The target was OBP12.

Target sequence: MLYNNLTIVIILIMCGVQNLRARSVNIFQDIADCVDRSNMTFHELKKLRDSSEARIKLINEEENFRNYGCFLACIWQQTGVMNGSELSTYNIAGIIEGQYHDDEDLKTFFHKIALTCEDDVHRKFLHVNDECDVALSFKLCMLKAMRNYP

Starting minibinder sequence: MSKEGKKIKKKYKKLMKKWKKEEDKGMKKIKKIIKENADEETQEELILIAKIALEIYFNMFGYDEDFFE

Predicted starting complex, target first:
Amino acid sequence: MLYNNLTIVIILIMCGVQNLRARSVNIFQDIADCVDRSNMTFHELKKLRDSSEARIKLINEEENFRNYGCFLACIWQQTGVMNGSELSTYNIAGIIEGQYHDDEDLKTFFHKIALTCEDDVHRKFLHVNDECDVALSFKLCMLKAMRNYP
Amino acid sequence: MSKEGKKIKKKYKKLMKKWKKEEDKGMKKIKKIIKENADEETQEELILIAKIALEIYFNMFGYDEDFFE
């Protein structure tokens, strides 16, 4: 089941590359738009993906990662994880069910930490309309919960 | 670390290794299409975008086993 979702995404990406002018789902355009709107660079994104040192700096908040928060917010608004500056509990739960549907232990784990992080972010940003900081804070909370699960 | 925590980390690591193998297979096909349809100058960025798209749709929280140390 999970591999079926990955195969579907791979097919959509391949179709998008072959038909850049087509009006079908264009994941490339959506991501490029989010890079532009967030003021991230492709170099910075590549570094976060490829370098353990960069990810450690992210988790430890050793630099200003607000632009990465803006990128995440932009992406998550398009996928439904966020609605404006708010995290969507229902959509996040649905993504977890889909990604880990074959493993009840993983589903339970991710549901638990996601709800905890949603609550923490909600309290931290109560009455604040700052999608970039909301997204960054949620990402960091989830990464920390994954690293430090007792 | 608790017994349950160790179990979760082991399961997640196994899943990430399986996803990485499937991602590598998919990226070979995607890179071929990118090479056939895009200027050499833009290919690296398109490859990065493809990898980001896979991460967004496949693992919202990332692939990085470093976070389960």
């Amino acid at each position: 089941m999970l591999y079926n979702n990955l195969t579907i995404v791979i097919i959509l990406i391949m179709c998008g590359v072959q038909n850049l002018r087509a009006r079908s789902v264009n994941i490339f355009q959506d991501i490029a738009d989010c890079v532009d709107r967030s003021n991230m660079t492709f170099h910075e994104l590549k570094k976060l993906r490829d370098s353990s040192e960069a990810r450690i700096k992210l988790i430890n908040e050793e630099e200003n990662f607000r632009n990465y928060g803006c990128f995440l917010a932009c992406i998550w608004q398009q996928t439904g994880v966020m609605n404006g500056s708010e995290l969507s509990t229902y959509n996040i739960a649905g993504i977890i069910e889909g990604q880990y549907h074959d493993d009840e232990d993983l589903k339970t784990f991710f549901h638990k930490i996601a709800l905890t992080c949603e609550d923490d972010v909600h309290r931290k940003f109560l009455h604040v309309n700052d999608e970039c900081d909301v997204a960054l804070s949620f990402k960091l909370c989830m990464l920390k919960a994954m690293r430090n699960y007792p | 670390m608790s017994k349950e925590g160790k179990k979760i980390k082991k399961k997640y690591k196994k899943l990430m290794k399986k996803w990485k193998k499937e991602e590598d297979k998919g990226m070979k096909k995607i890179k071929k299409i990118i090479k056939e349809n895009a200027d050499e100058e833009t290919q690296e960025e398109l490859i990065l975008i493809a990898k980001i798209a896979l991460e967004i749709y496949f693992n919202m929280f990332g692939y990085d086993e470093d976070f389960f140390e």

All structures and outcomes here came from computer prediction, and none was confirmed by experiment.

Trial 1 made the change G5A, early in the binder's first helix, and came out level with the starting design in the prediction. Glycine had only grazed the target's Y149 and P150, whereas alanine rested its methyl group against Y149. That small addition apparently mattered little, and the starting sequence remained the working design.

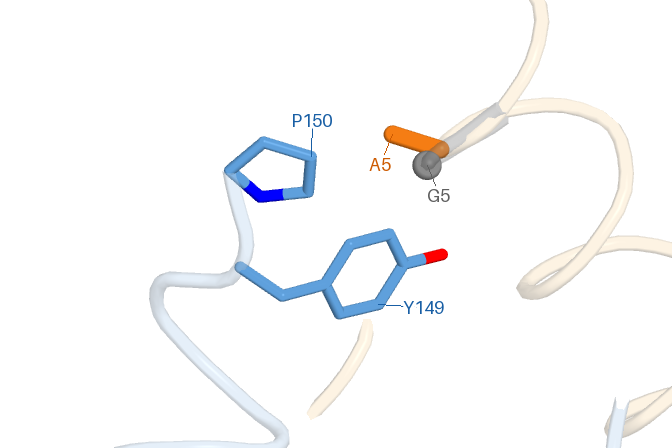
G5A beside the target's Y149 and P150, with the old side chain in gray, the new one in orange and target residues in blue. Each close-up shows one of several predicted models, with close polar atoms joined by dashes; some don't hold up in repeat predictions, and the text doesn't count them.

Trial 2 tried M60Y, in the loop after the binder's second helix, and the prediction was about even. Methionine had lain against the target's V81 and I95. Tyrosine kept both, reached W76 and T79, and made a backbone hydrogen bond to Q99. However, the binder's K29 and F61 lost the target's M14 and F110, respectively, which may have offset those gains. Methionine stayed.

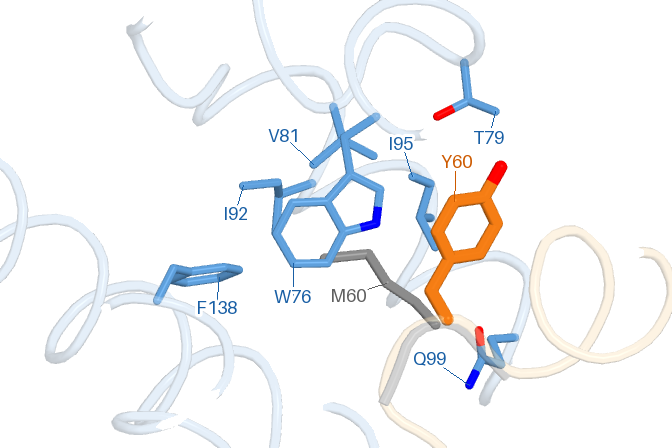
M60Y among the target's W76, T79, V81, I95 and Q99.

In trial 3, D64G, further along the same loop, came out level. Neither aspartate nor glycine held a steady contact with the target, and the separation of the binder's W19 from the target's Y100 carried no evident cost. The change was not kept.

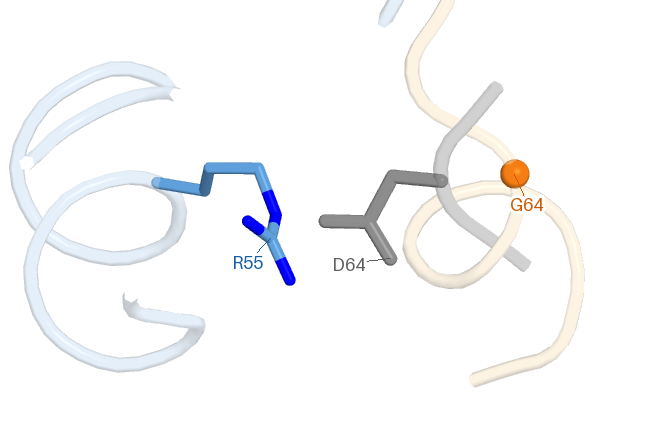
D64G near the target's R55.

Trial 4 introduced F67E, near the binder's C terminus, and tied with the working design. Phenylalanine had only brushed the target's M146. Glutamate formed a salt bridge with the target's R55, but the binder's D66 lost its own bridge to that arginine. One acid seemed simply to have replaced another, and phenylalanine was retained.

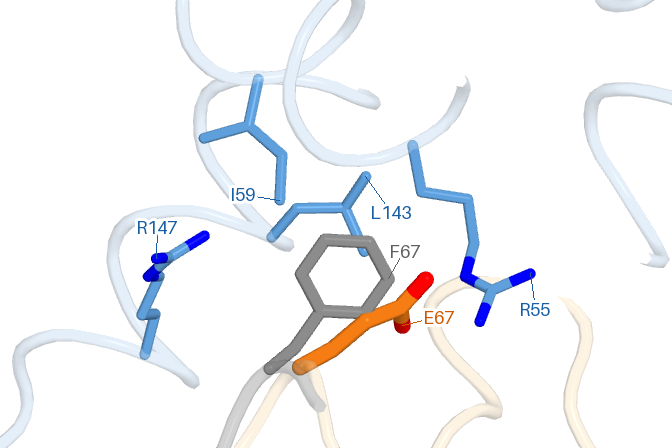
F67E with the target's R55, I59, L143 and R147.

Trial 5 combined G5A and I33A in the first helix, T42E in the second and Y63L in the terminal loop, and came out ahead in the prediction. The binder's A5 again met the target's Y149, while A33 kept the target's M14 and V17 but gave up Q18. Where threonine had lacked a steady partner, E42 formed a salt bridge with the target's R21, as did the binder's D39. Position 63 traded a faint contact with the target's R49 for one with L143.

The charge pairing and the move to a smaller, wholly nonpolar loop residue were both plausible contributors. Only G5A had been tested alone, without effect, so no single change could be credited. All four entered the working design.

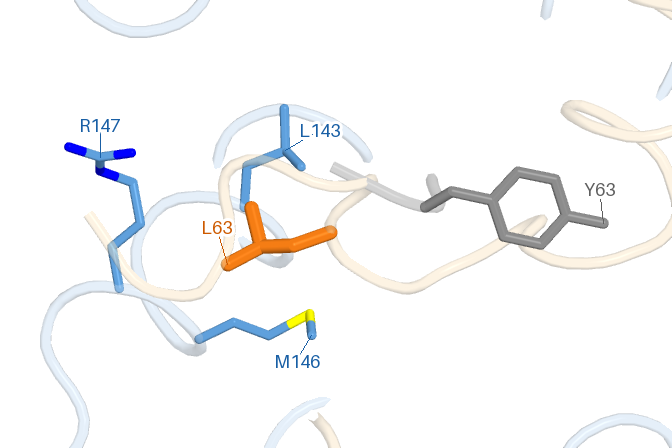
Y63L near the target's L143, M146 and R147, with the earlier binder laid onto the new pose.

Trial 6 changed the binder's C-terminal residue with E69N and came out level. Glutamate had hardly reached the target's R147, and asparagine had no steady partner. Nearby, the binder's F67 left the target's M146 for R55 and I59, and the binder's D66 gained a hydrogen bond to the target's S52. The rearrangement brought no net benefit, and glutamate stayed.

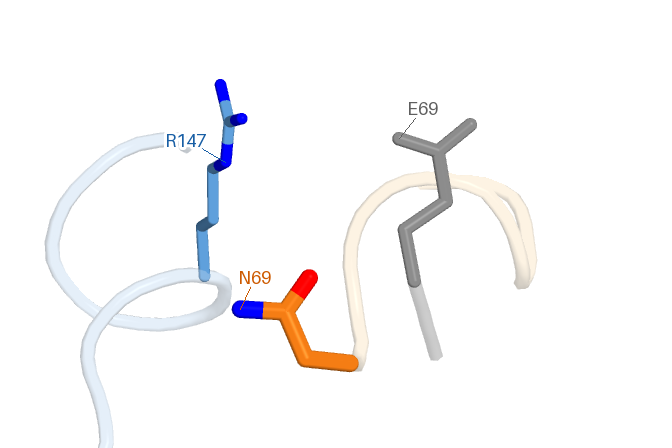
E69N near the target's R147.

Trial 7 placed E55P in the second helix, and the prediction put it ahead. Glutamate had only skimmed the target's R49, whereas proline packed against it, and the binder shifted on the target. The binder's Y12, I30 and I52 gained the target's L106, F28 and I31, respectively, while first-helix contacts with the target's L6 and M14 were lost.

Proline lacks a backbone amide hydrogen and usually disturbs a helix. Here its constraint may have favored a pose that seated other hydrophobic side chains better. E55P was carried forward.

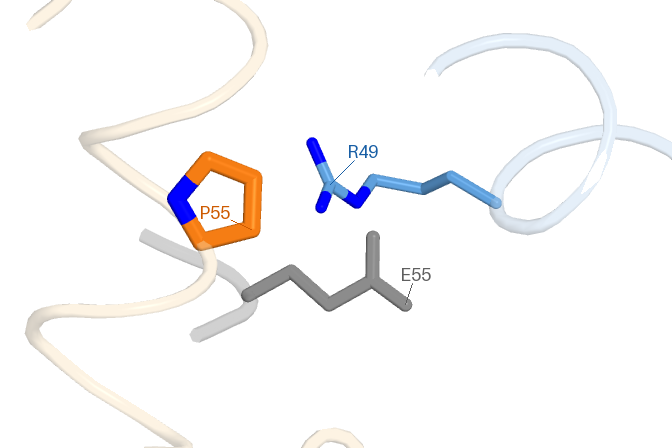
E55P beside the target's R49.

Trial 8 brought together E22D and A33L in the first helix with E45K and I49S in the second, and came out far behind. Position 22 still had no steady partner, L33 gained the target's V17 and R21, and K45 made only glancing contacts. Isoleucine at 49 had lain against the target's I31 and F42; serine met F28 and F42. The pose moved, and the binder's Y12 lost the target's Y100 and L106. A small polar group in a hydrophobic patch was a likely liability, though it was not tested alone. The set was dropped.

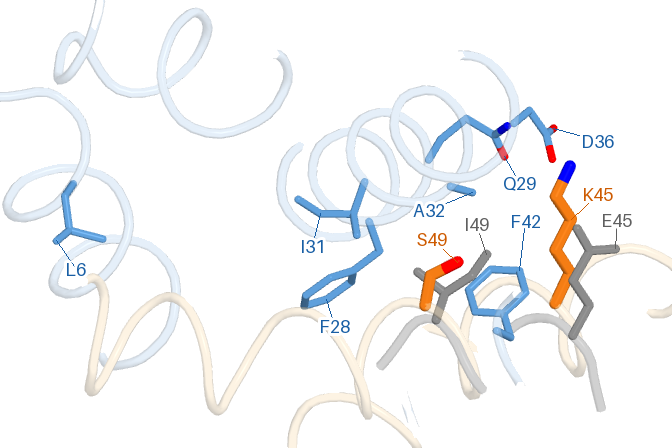
I49S and E45K with the target's F28, Q29, I31, A32, D36 and F42.

With M60P in the terminal loop, trial 9 fell behind in the prediction. In the working design, methionine made backbone hydrogen bonds to the target's W76 and Q99 and nestled against W76, T79 and I95. Proline touched I95 and Q99 but kept only the hydrogen bond to W76, and the binder's neighboring F61 lost that tryptophan. Since tyrosine had been tolerated earlier, the position seemed to need a sizeable side chain or an ordinary backbone more than methionine itself. Proline was rejected here.

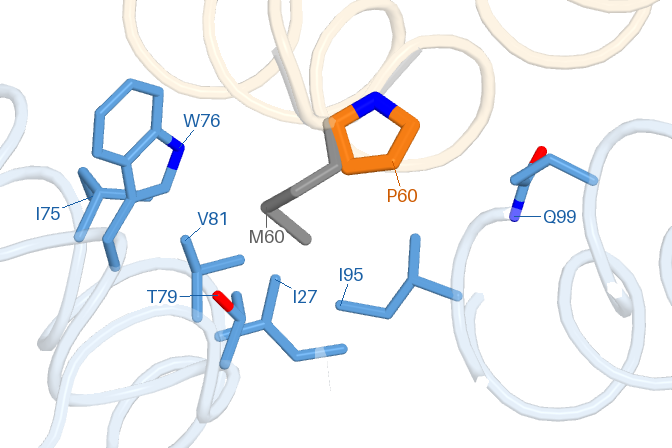
M60P among the target's W76, T79, V81, I95 and Q99.

Trial 10 repeated E69N, now alongside P55, and again came out level. Both residues only grazed the target's R147, suggesting that the terminal side chain contributed little in either pose. The working design was unchanged.

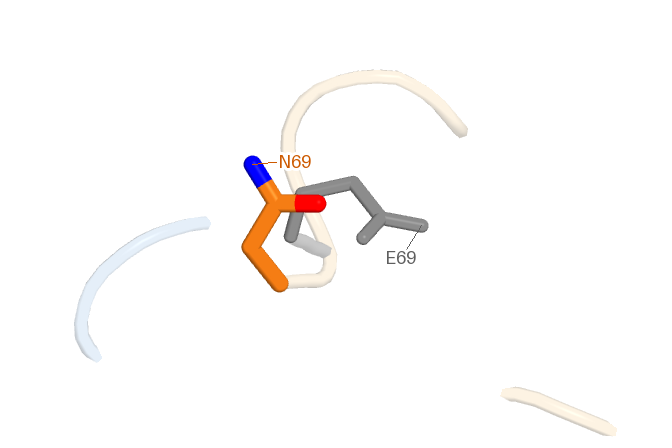
E69N, with no target residue close enough to be drawn.

In trial 11, L15I in the first helix drew even in the prediction. Leucine and isoleucine both leaned on the target's Y100, so the ring apparently accepted either branching pattern in a hydrophobic side chain of this size. Leucine stayed.

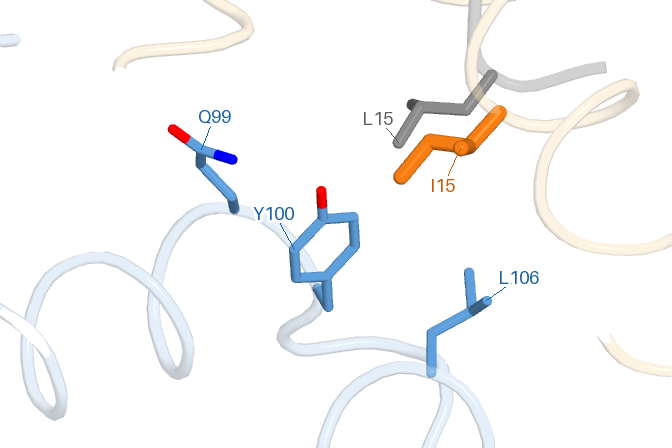
L15I with the target's Q99, Y100 and L106.

Trial 12 tested A5R near the start of the first helix, and it too came out level. Alanine had touched only the target's Y149. Arginine added P150 and hydrogen bonds to the target's backbone at M146, R147 and Y149. The cost of ordering a long side chain and removing its water may have cancelled these gains, and alanine was retained.

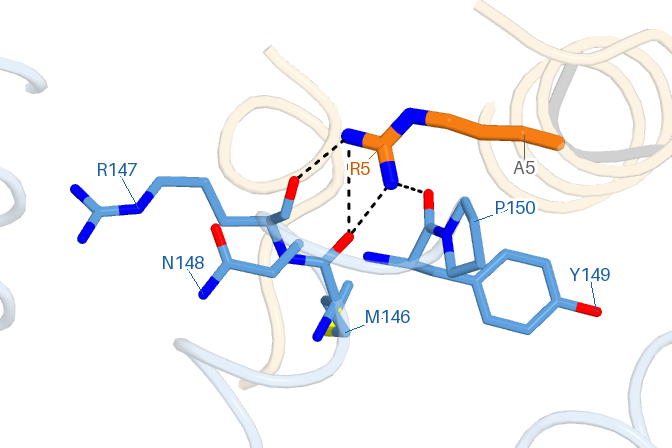
A5R beside the target's M146, R147, Y149 and P150.

Trial 13 joined L15H and G26Y in the first helix, A53M in the second and F67Y in the loop, and the prediction placed it far behind. H15 added the target's L106 to Y100, Y26 reached the target's L20, and M53 added the target's F42 to F28 and I31. Y67 preserved the packing against the target's R55, I59 and L143 but lost a backbone hydrogen bond with R147. Meanwhile, the binder's I8 and Y12 lost the target's L106, and its I30 lost the target's F28. The new side chains may have displaced better-fitting neighbors, but their effects could not be separated. None was kept.

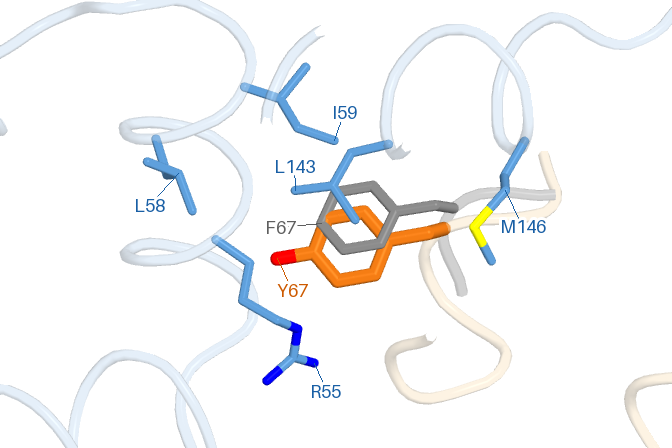
F67Y with the target's R55, I59, L143 and M146.

Trial 14 made P55Q in the second helix and came out behind. Glutamine still lay against the target's R49, but the pose shifted. The binder's Y12 lost the target's L106, and its I30 returned from the target's F28 to M14, partly undoing trial 7. Because a neutral side chain touching R49 was not enough, proline's advantage over both glutamate and glutamine probably lay in backbone geometry. Proline stayed.

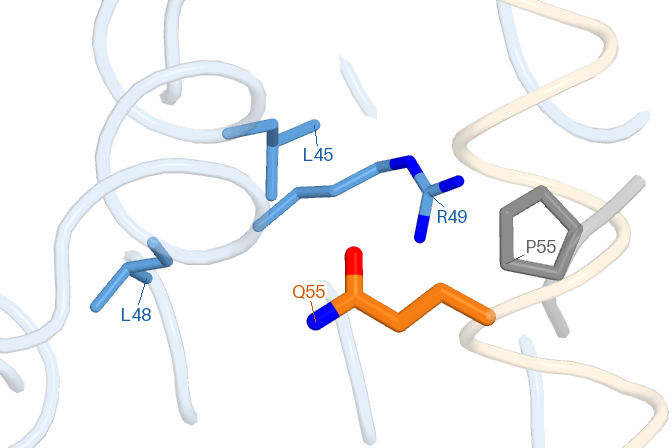
P55Q near the target's L45, L48 and R49.

In trial 15, F68Y near the end of the loop landed behind in the prediction. Phenylalanine had contacted the target's F109 and M146, while tyrosine held only M146. The binder's Y12 also lost the target's L106, and its M60 lost the hydrogen bond to the target's W76. The added hydroxyl seemed poorly suited to this nonpolar surface, with effects beyond its own site, and the change was discarded.

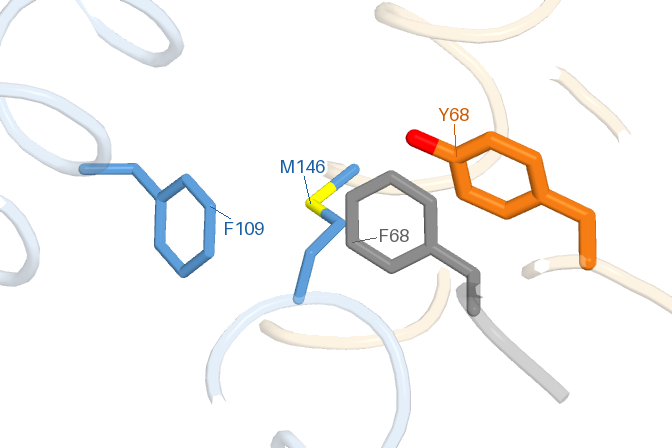
F68Y beside the target's F109 and M146.

Trial 16 combined K29W in the first helix, L46K and F58A in the second and G62E in the loop, and came out behind. W29 exchanged a hydrogen bond to the backbone of the target's G16 for packing against M14. Position 46 moved from the target's L6 to F28, while the binder's A58 took up L6. E62 kept the backbone hydrogen bond to the target's K139 and added a hydrogen bond to the target's Y68. The pose shifted, and the binder's W19 and I30 lost the target's Y100 and F28, respectively. Those losses may have outweighed the gains, and the set was not adopted.

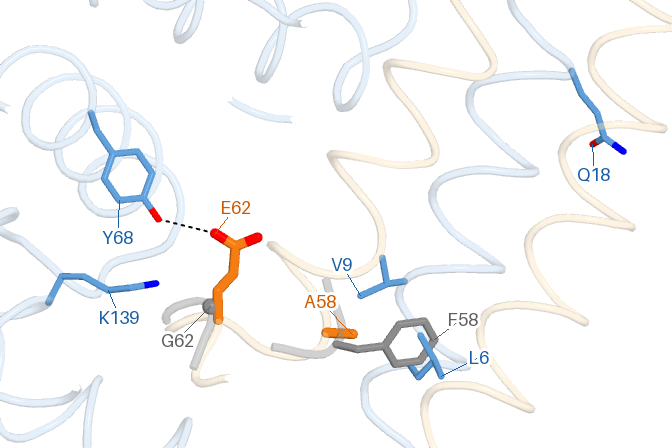
G62E and F58A with the target's L6, V9, Q18, Y68 and K139.

Trial 17 made Y12R in the first helix, Y57V in the second, and F67I and E69R in the loop, and finished far behind in the prediction. The binder's Y12 had covered the target's Y100, L106, F110 and M146, its Y57 had met the target's L20 and S24, and its F67 had lain against the target's R55, I59 and L143. The variant could not be placed reliably on the target, so there were no new contacts to interpret. Removing three packed aromatic rings at once was a plausible cause, and all four changes were dropped.

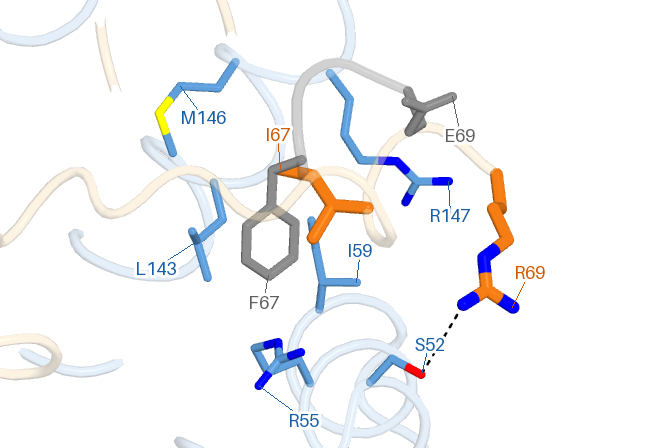
F67I and E69R with the target's R55, I59, L143 and R147.

Trial 18 grouped N37M in the first helix, I49V and F58I in the second and D64N in the loop, and came out far behind. M37 gained the target's L12, and position 58 remained at the edge of the target's Q99. The shorter V49 kept the target's F42 but lost I31, which also slipped from the binder's I52. N64 stayed against the target's R55 without the salt bridge. Thinner packing and the missing charge could each have contributed, and the working design stood.

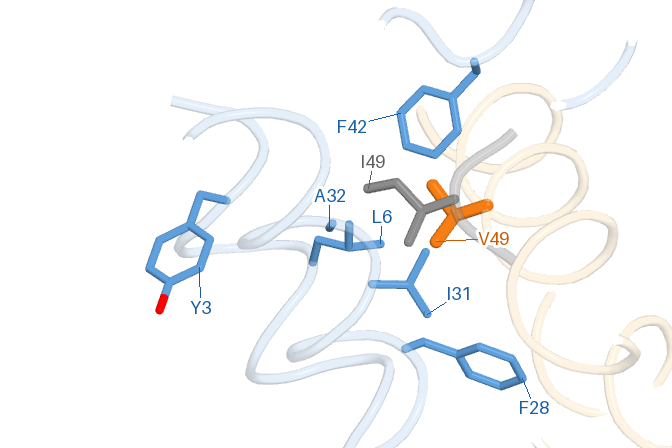
I49V among the target's F28, I31, A32 and F42.

The best design overall was the one from trial 7, carrying G5A, I33A, T42E, E55P and Y63L. It came out far ahead of the start in the prediction, with a confidently modelled interface.

Final sequence: MSKEAKKIKKKYKKLMKKWKKEEDKGMKKIKKAIKENADEEEQEELILIAKIALPIYFNMFGLDEDFFE

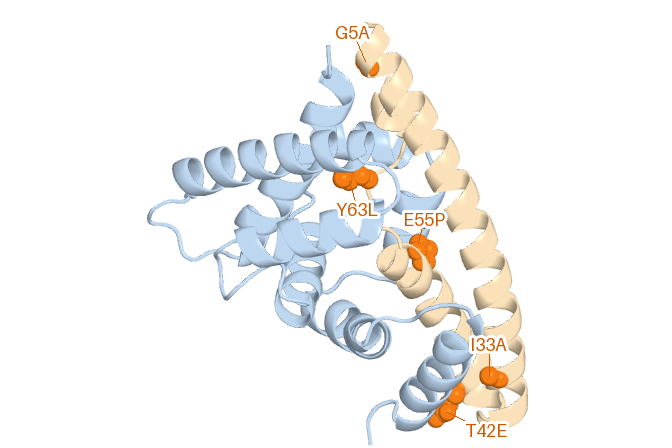
The whole final complex, with the target in pale blue, the binder in pale orange and the side chains that differ from the start as orange spheres.

The predictions favored hydrophobic packing from both helices and the loop, edged by complementary charges. On the first helix, I8, Y12, L15 and W19 covered the target's surface around Y100, L106, F109 and F110, while lysines at 7, 11 and 18 paired with the target's D102, D103 and D105. On the second, nonpolar I49, I52 and A53 fitted around the target's F28, I31 and F42. Proline at 55 was the only change shown to help alone, apparently by setting the pose.

In the loop, the favored design placed the large hydrophobic M60 and F61 against the target's W76 and I95, and L63, F67 and F68 along the surface that included the target's I59, F109, L143 and M146. Acidic D64 and D66 paired with the target's R55. Positions 64 and 67 had tolerated changes in the starting design, but that was before they became engaged.

The predictions argued against proline at binder position 60, glutamate or glutamine at 55 and tyrosine at 68. Shrinking I49, enlarging G26 and A53, and removing packed aromatics were also suspect, though tested only in groups. Changes at binder positions 5 and 69 made little difference, and added contacts generally brought no predicted gain in binding when they came with the loss of packing on the target's Y100 or L106.